Researcher: The target is an ASCH domain-containing protein from Enterobacterales: MKEILISIKPKYISQILKGNKTIELRKKVGRFFMPNAEIYLYSSSPVKALVAKARIKDVEKVTLKDLNERKADILKAACISEDDFDVYYNGCDSSYLIYLEGVVLFERPLSLAELRHYGFTPPQSFCYLDNELHSFLVAEGLI

The starting nanobody, numbered sequentially along its chain, is: QVQLQESGGGLVQPGGSLRLSCAASGTDFSLIFMGWYRQAPGKERELVASILPDGIAKYAESVEGRFTISRDNVKNTLYLQMNSLKPEDTAMYYCRDDKSGSWGQGTQVTVSS

Structure prediction before any mutation:
């Protein structure tokens, strides 16, 4: 099972850390997005840091019809405005709901500058954690 | 280049309080994530508390409930409110811009009767 590193905008990272956001929305996922997968939360620009880890509770593929029928509940759990939701899903016919649990804030953020020493390049959406970066996280006592 | 200046250290009796300040310049303070670290004589420097740009904080177990990290993005200043101070809190205290890795000069805190 591969460990996932996911890029998320700082405002949504804040909501995950506060316990308000329990669902991450994606148009596409990788094959290792499955229950019990470890997922590392990279706060994108302007923060540019790895800040926390979580676990995937479940991954649910849904149609646009399902999205619209459940819209109010999804907006609340994903902490996304209706306007941003509508823009994001314009022209989409399906989506993935990634249920997050077990969120743990790191003792300190790891900056992009530190991560680059281990060959890290910020993904547009997600990447899988390689052995060198994993070893660094262990050495820092973060996992 | 980031410049950090700590202040507010001093001598205090056990159970007392101190407030440390760290003035930052040479960066957009609203974008950085910062921490307070301390080093007692003969010991390794250790993280005391860290804070994200939005104010979400994390504390070392030894200081949780007694210390509060905060930031003022208007004054470009990081704070550490230290309450219920103990002799084991005696150390040189440093602020750090964890985004760039830049350190302040440090301010001494001494807790003794």
């Amino acid at each position: 099972m591969k460990e996932i590193l996911i890029s998320i905008k700082p405002k949504y990272i804040s909501q995950i850390l506060k316990g308000n956001k329990t669902i991450e929305l994606r148009k596409k996922v990788g094959r290792f997005f499955m229950p019990n997968a470890e997922i590392y939360l990279y706060s994108s620009s302007p923060v540019k840091a790895l800040v926390a880890k979580a676990r995937i509770k479940d991954v649910e593929k849904v149609t646009l019809k399902d999205l619209n029928e459940r819209k109010a509940d999804i907006l609340k759990a994903a902490c996304i405005s209706e306007d941003d939701f509508d823009v994001y899903y314009n022209g989409c016919d399906s989506s993935y709901l990634i249920y997050l649990e077990g969120v743990v804030l790191f003792e300190r953020p790891l900056s992009l500058a530190e991560l680059r020493h281990y060959g890290f390049t910020p993904p547009q959406s997600f990447c899988y954690l390689d052995n060198e970066l994993h070893s660094f996280l262990v050495a820092e006592g973060l996992i | 280049q980031v410049q950090l200046q700590e202040s507010g250290g001093g001598l205090v009796q056990p159970g007392g309080s101190l407030r440390l300040s760290c003035a930052a310049s040479g960066t957009d303070f609203s974008l950085i994530f910062m921490g307070w670290y301390r080093q007692a004589p003969g010991k390794e420097r250790e993280l005391v508390a860290s804070i994200l740009p939005d104010g979400i904080a994390k504390y070392a177990e030894s200081v949780e409930g007694r210390f509060t990290i905060s930031r003022d993005n208007v004054k470009n200043t990081l704070y550490l409110q230290m309450n219920s101070l103990k002799p084991e809190d005696t150390a040189m205290y440093y602020c750090r811009d964890d985004k760039s890795g830049s350190w302040g000069q440090g301010t001494q805190v001494t807790v003794s009767s």

Modeller: Every structure and every change in binding described here is a prediction, not a measurement.

Researcher: What happens when the binder takes phenylalanine 33 to leucine, arginine 96 to tryptophan and aspartate 98 to glutamine?

Modeller: Phe33, in CDR1, rests on target Val47, Ala49, Pro109 and Ser111. In CDR3, Arg96 lies near the target's like-charged Arg108, while Asp98 grazes target Arg108, Ser111 and Glu114. The variant is far inferior by the score, so the starting design remains the template. No reliable pose emerges, and no single mutation can be blamed.

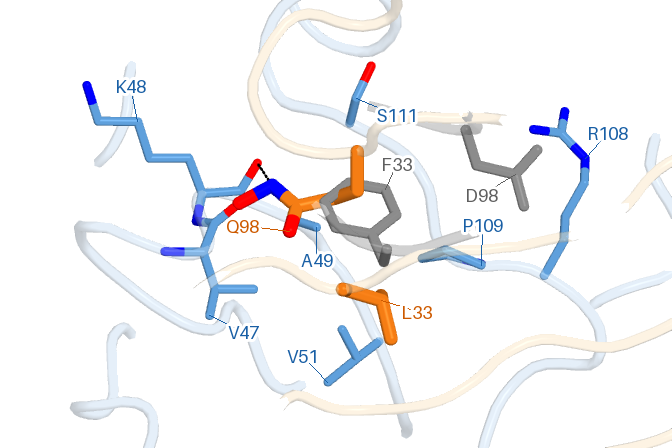
Phenylalanine 33 to leucine and aspartate 98 to glutamine, with old side chains gray, new ones orange, and target residues, including Val47 and Pro109, blue. In every panel, a dashed line is a polar contact in that particular model; only those that persist from model to model count as bonds in the text.

Researcher: And phenylalanine 33 to isoleucine alone?

Modeller: Replacing the ring on that same patch is far inferior by the score. Ile33 reaches only target Val47 and Pro109. Despite new contacts elsewhere, binder Ser50 loses its hold on target Glu107 and Arg108, suggesting that this template needs the ring to stay seated.

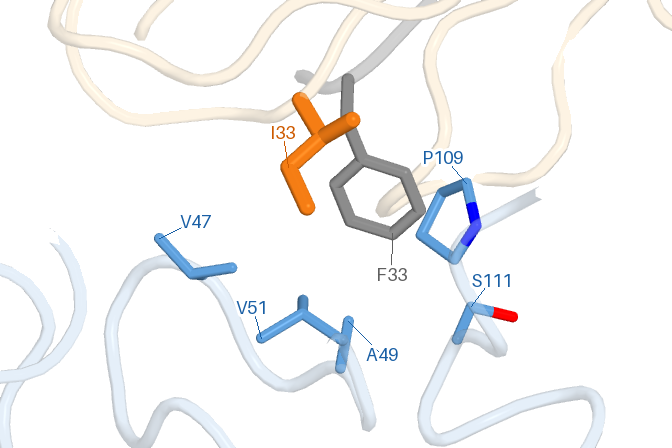
Phenylalanine 33 to isoleucine, beside target Val47, Ala49 and Pro109.

Researcher: In CDR2, what about serine 50 to glutamate, proline 53 to tryptophan and alanine 57 to tryptophan?

Modeller: Ser50 hydrogen-bonds to the target's Glu107 backbone and touches its Arg108; Pro53 and Ala57 brush target Val47 and Leu105, respectively. By the score, this step is far inferior. Its pose is too uncertain to show whether charge or bulk is responsible.

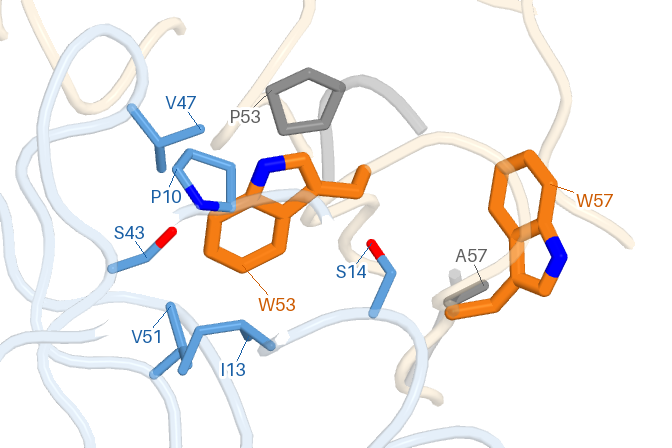
Proline 53 and alanine 57, each to tryptophan, overlaid on the template's pose near target Ser14 and Val47.

Researcher: What does lysine 99 to leucine do?

Modeller: Lys99, in CDR3, hydrogen-bonds to the backbone of target Pro46. The mutant is far inferior by the score and cannot be placed reliably. Leucine's side chain cannot donate a hydrogen bond, so a polar anchor may be lost.

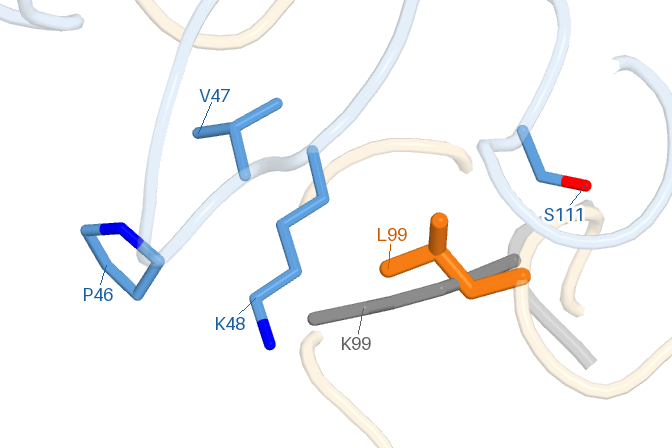
Lysine 99 to leucine, overlaid on the template's pose near target Pro46 and Lys48.

Researcher: How about isoleucine 32 to threonine, serine 50 to tryptophan and aspartate 98 to glutamate?

Modeller: Ile32 has no steady contact, Ser50 meets target Glu107 and Arg108, and Asp98 only skims the surface. This combination is superior by the score and becomes the template. Trp50 lies against target Val51, Leu105, Arg108 and Pro109, and hydrogen-bonds to the target backbone at Phe106 and Glu107. Glu98 reaches target Pro109, Thr32 stays uninvolved, and binder Lys58 gains a salt bridge to target Glu107. The broad indole plausibly suits this largely nonpolar patch, though this step cannot apportion credit.

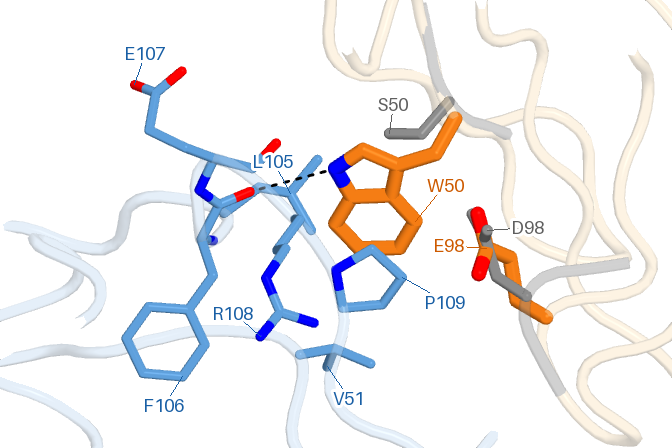
Serine 50 to tryptophan and aspartate 98 to glutamate, beside target Val51 and Leu105 through Pro109.

Researcher: What if only tryptophan 50 to serine is applied?

Modeller: Removing the ring from that patch gives a design far inferior by the score. Ser50 keeps just the bond to the target's Glu107 backbone, and the binder's Lys58 salt bridge and Glu98 contact vanish. Trp50 therefore appears both to cover the patch and to position other binder residues.

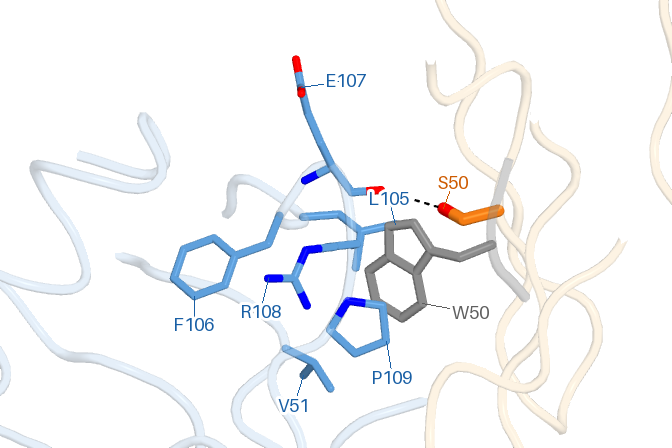
Tryptophan 50 to serine, near target Leu105, Glu107 and Pro109.

Researcher: And leucine 31 to tyrosine, aspartate 54 to tyrosine and isoleucine 56 to valine?

Modeller: Leu31 touches target Pro46. On a target helix, Ser14 hydrogen-bonds with binder Asp54, while Ser14, Leu17 and Lys18 support binder Ile56. The result is far inferior by the score, with no dependable pose to explain why.

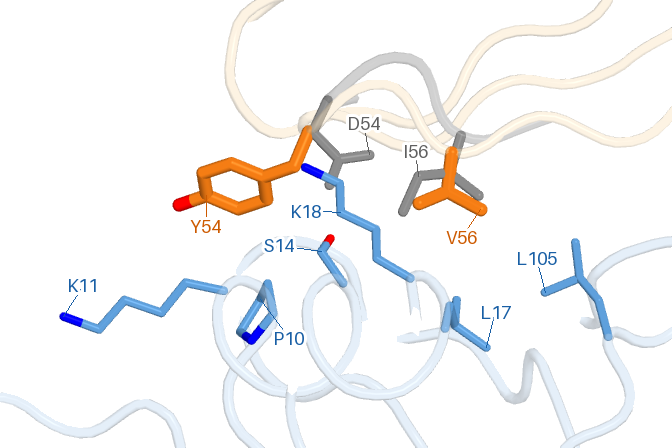
Isoleucine 56 to valine and aspartate 54 to tyrosine, beside target Ser14, Leu17 and Lys18.

Researcher: What comes of phenylalanine 33 to aspartate?

Modeller: Phe33 still covers target Val47, Ala49, Pro109 and Ser111. By the score, aspartate is far inferior. The pose is unresolved, but burying a charge against mostly nonpolar residues is probably costly.

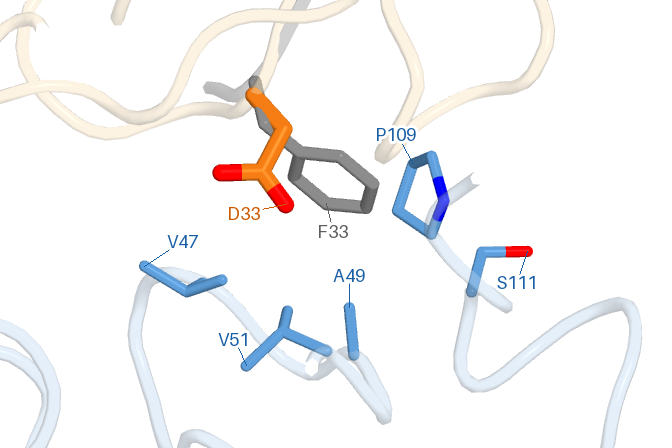
Phenylalanine 33 to aspartate, facing target Val47, Ala49 and Pro109.

Researcher: And leucine 31 to threonine?

Modeller: Leu31, in CDR1, leans on target Pro46. Threonine is superior by the score and joins the template. It touches the same proline, so the contacts do not explain the gain.

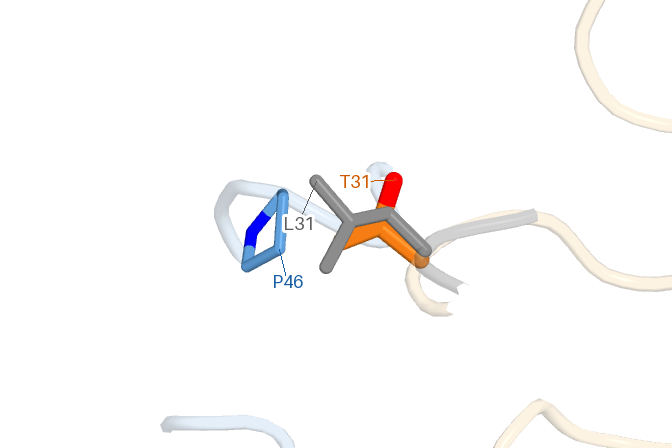
Leucine 31 to threonine, beside target Pro46.

Researcher: What about aspartate 54 to threonine, tyrosine 59 to asparagine and lysine 99 to tyrosine?

Modeller: Asp54 and Lys99 hydrogen-bond to target Ser14 and Pro46, respectively, and Tyr59 grazes target Glu107. This step is far inferior by the score. Thr54 only brushes the target, Asn59 has no steady contact, and Tyr99 lies against target Lys48. Both hydrogen bonds disappear, as does the one from Trp50 to target Phe106, which together may explain the drop.

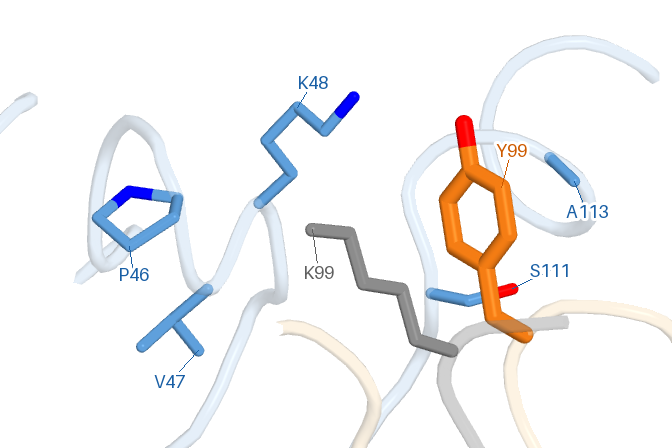
Lysine 99 to tyrosine, near target Pro46 and Lys48.

Researcher: With Thr31 in place, how does tryptophan 50 to serine fare?

Modeller: Trp50 still spans target Val51 and Leu105 through Pro109. Serine is again far inferior by the score. It retains contact with target Glu107 and Arg108, but the wider packing and the binder's Lys58 salt bridge go, supporting the ring's role as an anchor.

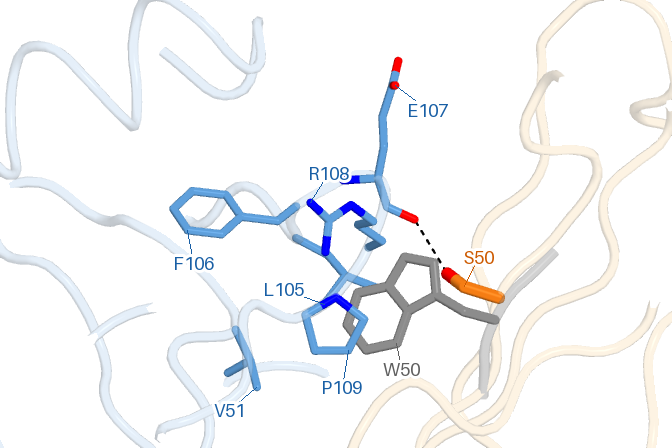
Tryptophan 50 to serine, beside target Val51, Phe106 and Arg108.

Researcher: And leucine 52 to phenylalanine, proline 53 to valine and aspartate 54 to phenylalanine?

Modeller: Leu52 skims target Leu17, Val51 and Leu105, Pro53 rests on target Val47, and Asp54 bonds to target Ser14. The trio is far inferior by the score. Phe52 reaches target Ile13, Ser43, Val47 and Val51, Val53 keeps target Val47, and Phe54 meets target Pro10, Lys11 and Ser14. The added packing may not repay losing the hydrogen bond and proline's rigidity.

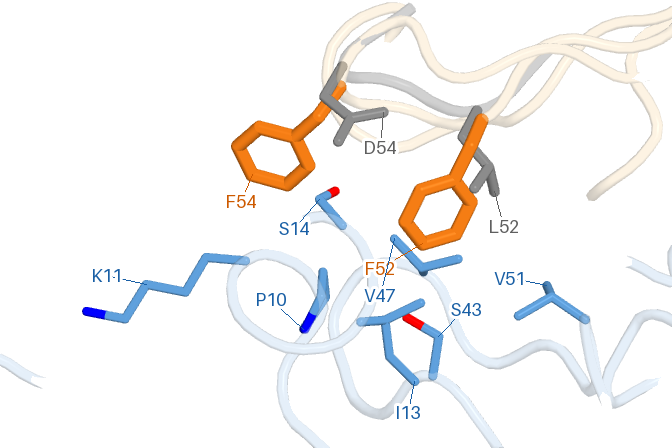
Leucine 52 and aspartate 54, each to phenylalanine, near target Pro10, Ile13 and Ser14.

Researcher: What follows from phenylalanine 33 to leucine, lysine 58 to arginine and tyrosine 59 to serine?

Modeller: Phe33 covers its usual patch, Lys58 touches target Leu105 and pairs with target Glu107, and Tyr59 grazes that glutamate. The variant is about level by the score, so the template stands. Leu33 keeps target Val47 and Pro109, Arg58 trades the salt bridge for a bond to the target's Leu105 backbone, and Ser59 has no steady contact. The mutations may be individually harmless or may offset one another.

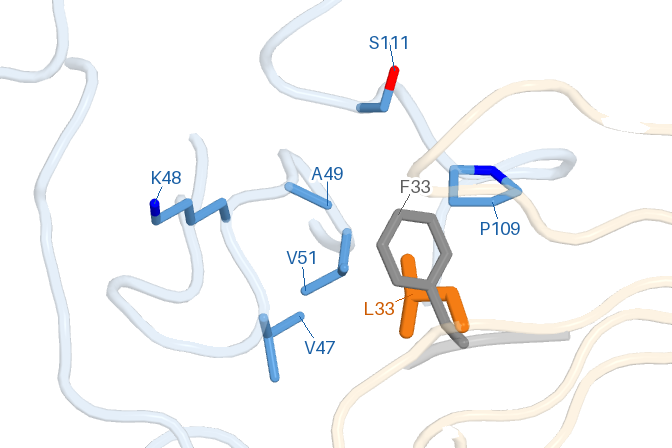
Phenylalanine 33 to leucine, beside target Val47 and Pro109.

Researcher: And phenylalanine 33 to isoleucine on this template?

Modeller: The ring contacts target Val47, Ala49, Pro109 and Ser111, as before. This time isoleucine is superior by the score and enters the template. It touches target Val47 and Pro109, just as when it fared badly, so its own contacts do not explain the reversal. Perhaps Trp50 now secures the binder and makes the ring at 33 dispensable, though positions 31, 32 and 98 also differ.

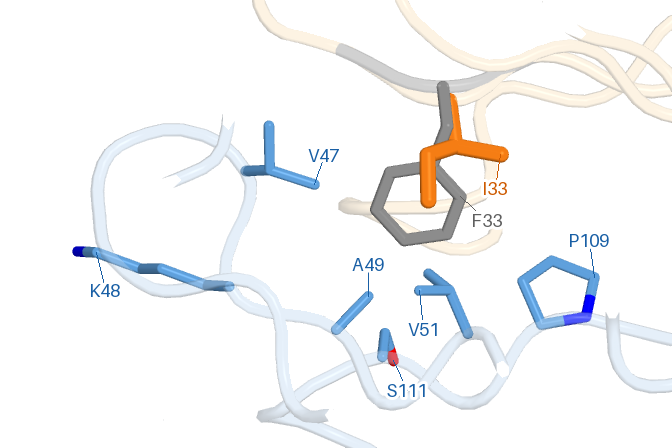
Phenylalanine 33 to isoleucine, near target Val47, Pro109 and Ser111.

Researcher: What does aspartate 54 to tyrosine do alone?

Modeller: Asp54 hydrogen-bonds to target Ser14. Tyrosine is inferior by the score and is not kept. It lies against target Pro10 and Ser14 without that bond, suggesting that a short polar partner suits this helix better than a ring.

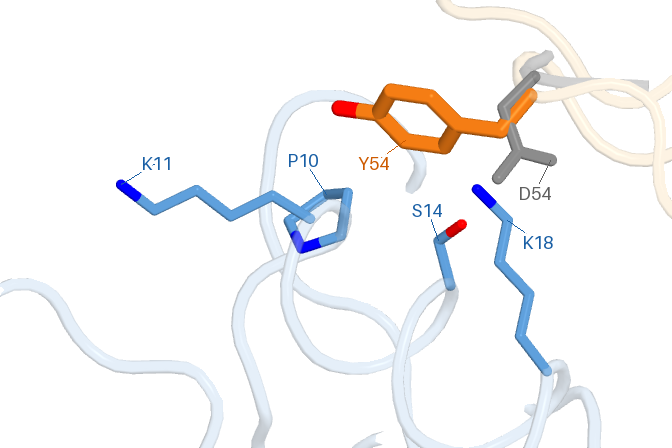
Aspartate 54 to tyrosine, beside target Pro10 and Ser14.

Researcher: And threonine 31 to tryptophan?

Modeller: Thr31 touches target Pro46. By the score, the two designs are comparable, and threonine stays. Trp31 also reaches target Pro10 and Val47, so there seems to be room here but little reward for filling it.

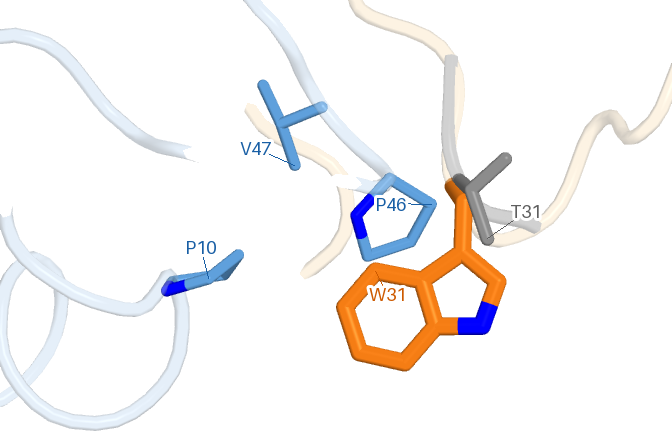
Threonine 31 to tryptophan, near target Pro10, Pro46 and Val47.

Researcher: Which design is best overall?

Modeller: It carries leucine 31 to threonine, isoleucine 32 to threonine, phenylalanine 33 to isoleucine, serine 50 to tryptophan and aspartate 98 to glutamate. It is far superior to the start by the score, with a confidently predicted interface: QVQLQESGGGLVQPGGSLRLSCAASGTDFSTTIMGWYRQAPGKERELVAWILPDGIAKYAESVEGRFTISRDNVKNTLYLQMNSLKPEDTAMYYCRDEKSGSWGQGTQVTVSS

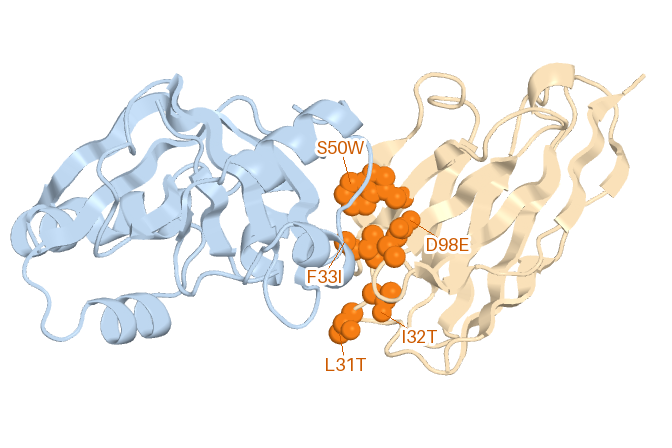
The final complex, with the target pale blue, the binder pale orange, and side chains that differ from the start as orange spheres.

Researcher: What does this target want from a binder?

Modeller: The predictions chiefly favor tryptophan at binder position 50, covering target Val51, Leu105, Arg108 and Pro109 and bonding to the neighboring backbone. Position 33 needs a hydrophobic side chain against target Val47 and Pro109, with isoleucine preferred only in the later, Trp50-containing template. At 31, threonine is enough.

They also favor keeping the hydrogen bonds from Asp54 to target Ser14 and from Lys99 to target Pro46. Binder Ile56 on the helix, Lys58 at target Glu107 and Glu98 at target Pro109 add contacts, though none is tested alone. The predictions argue against serine at 50, aspartate at 33, and trading the polar anchors for aromatic or greasy side chains, even when these touch more of the target.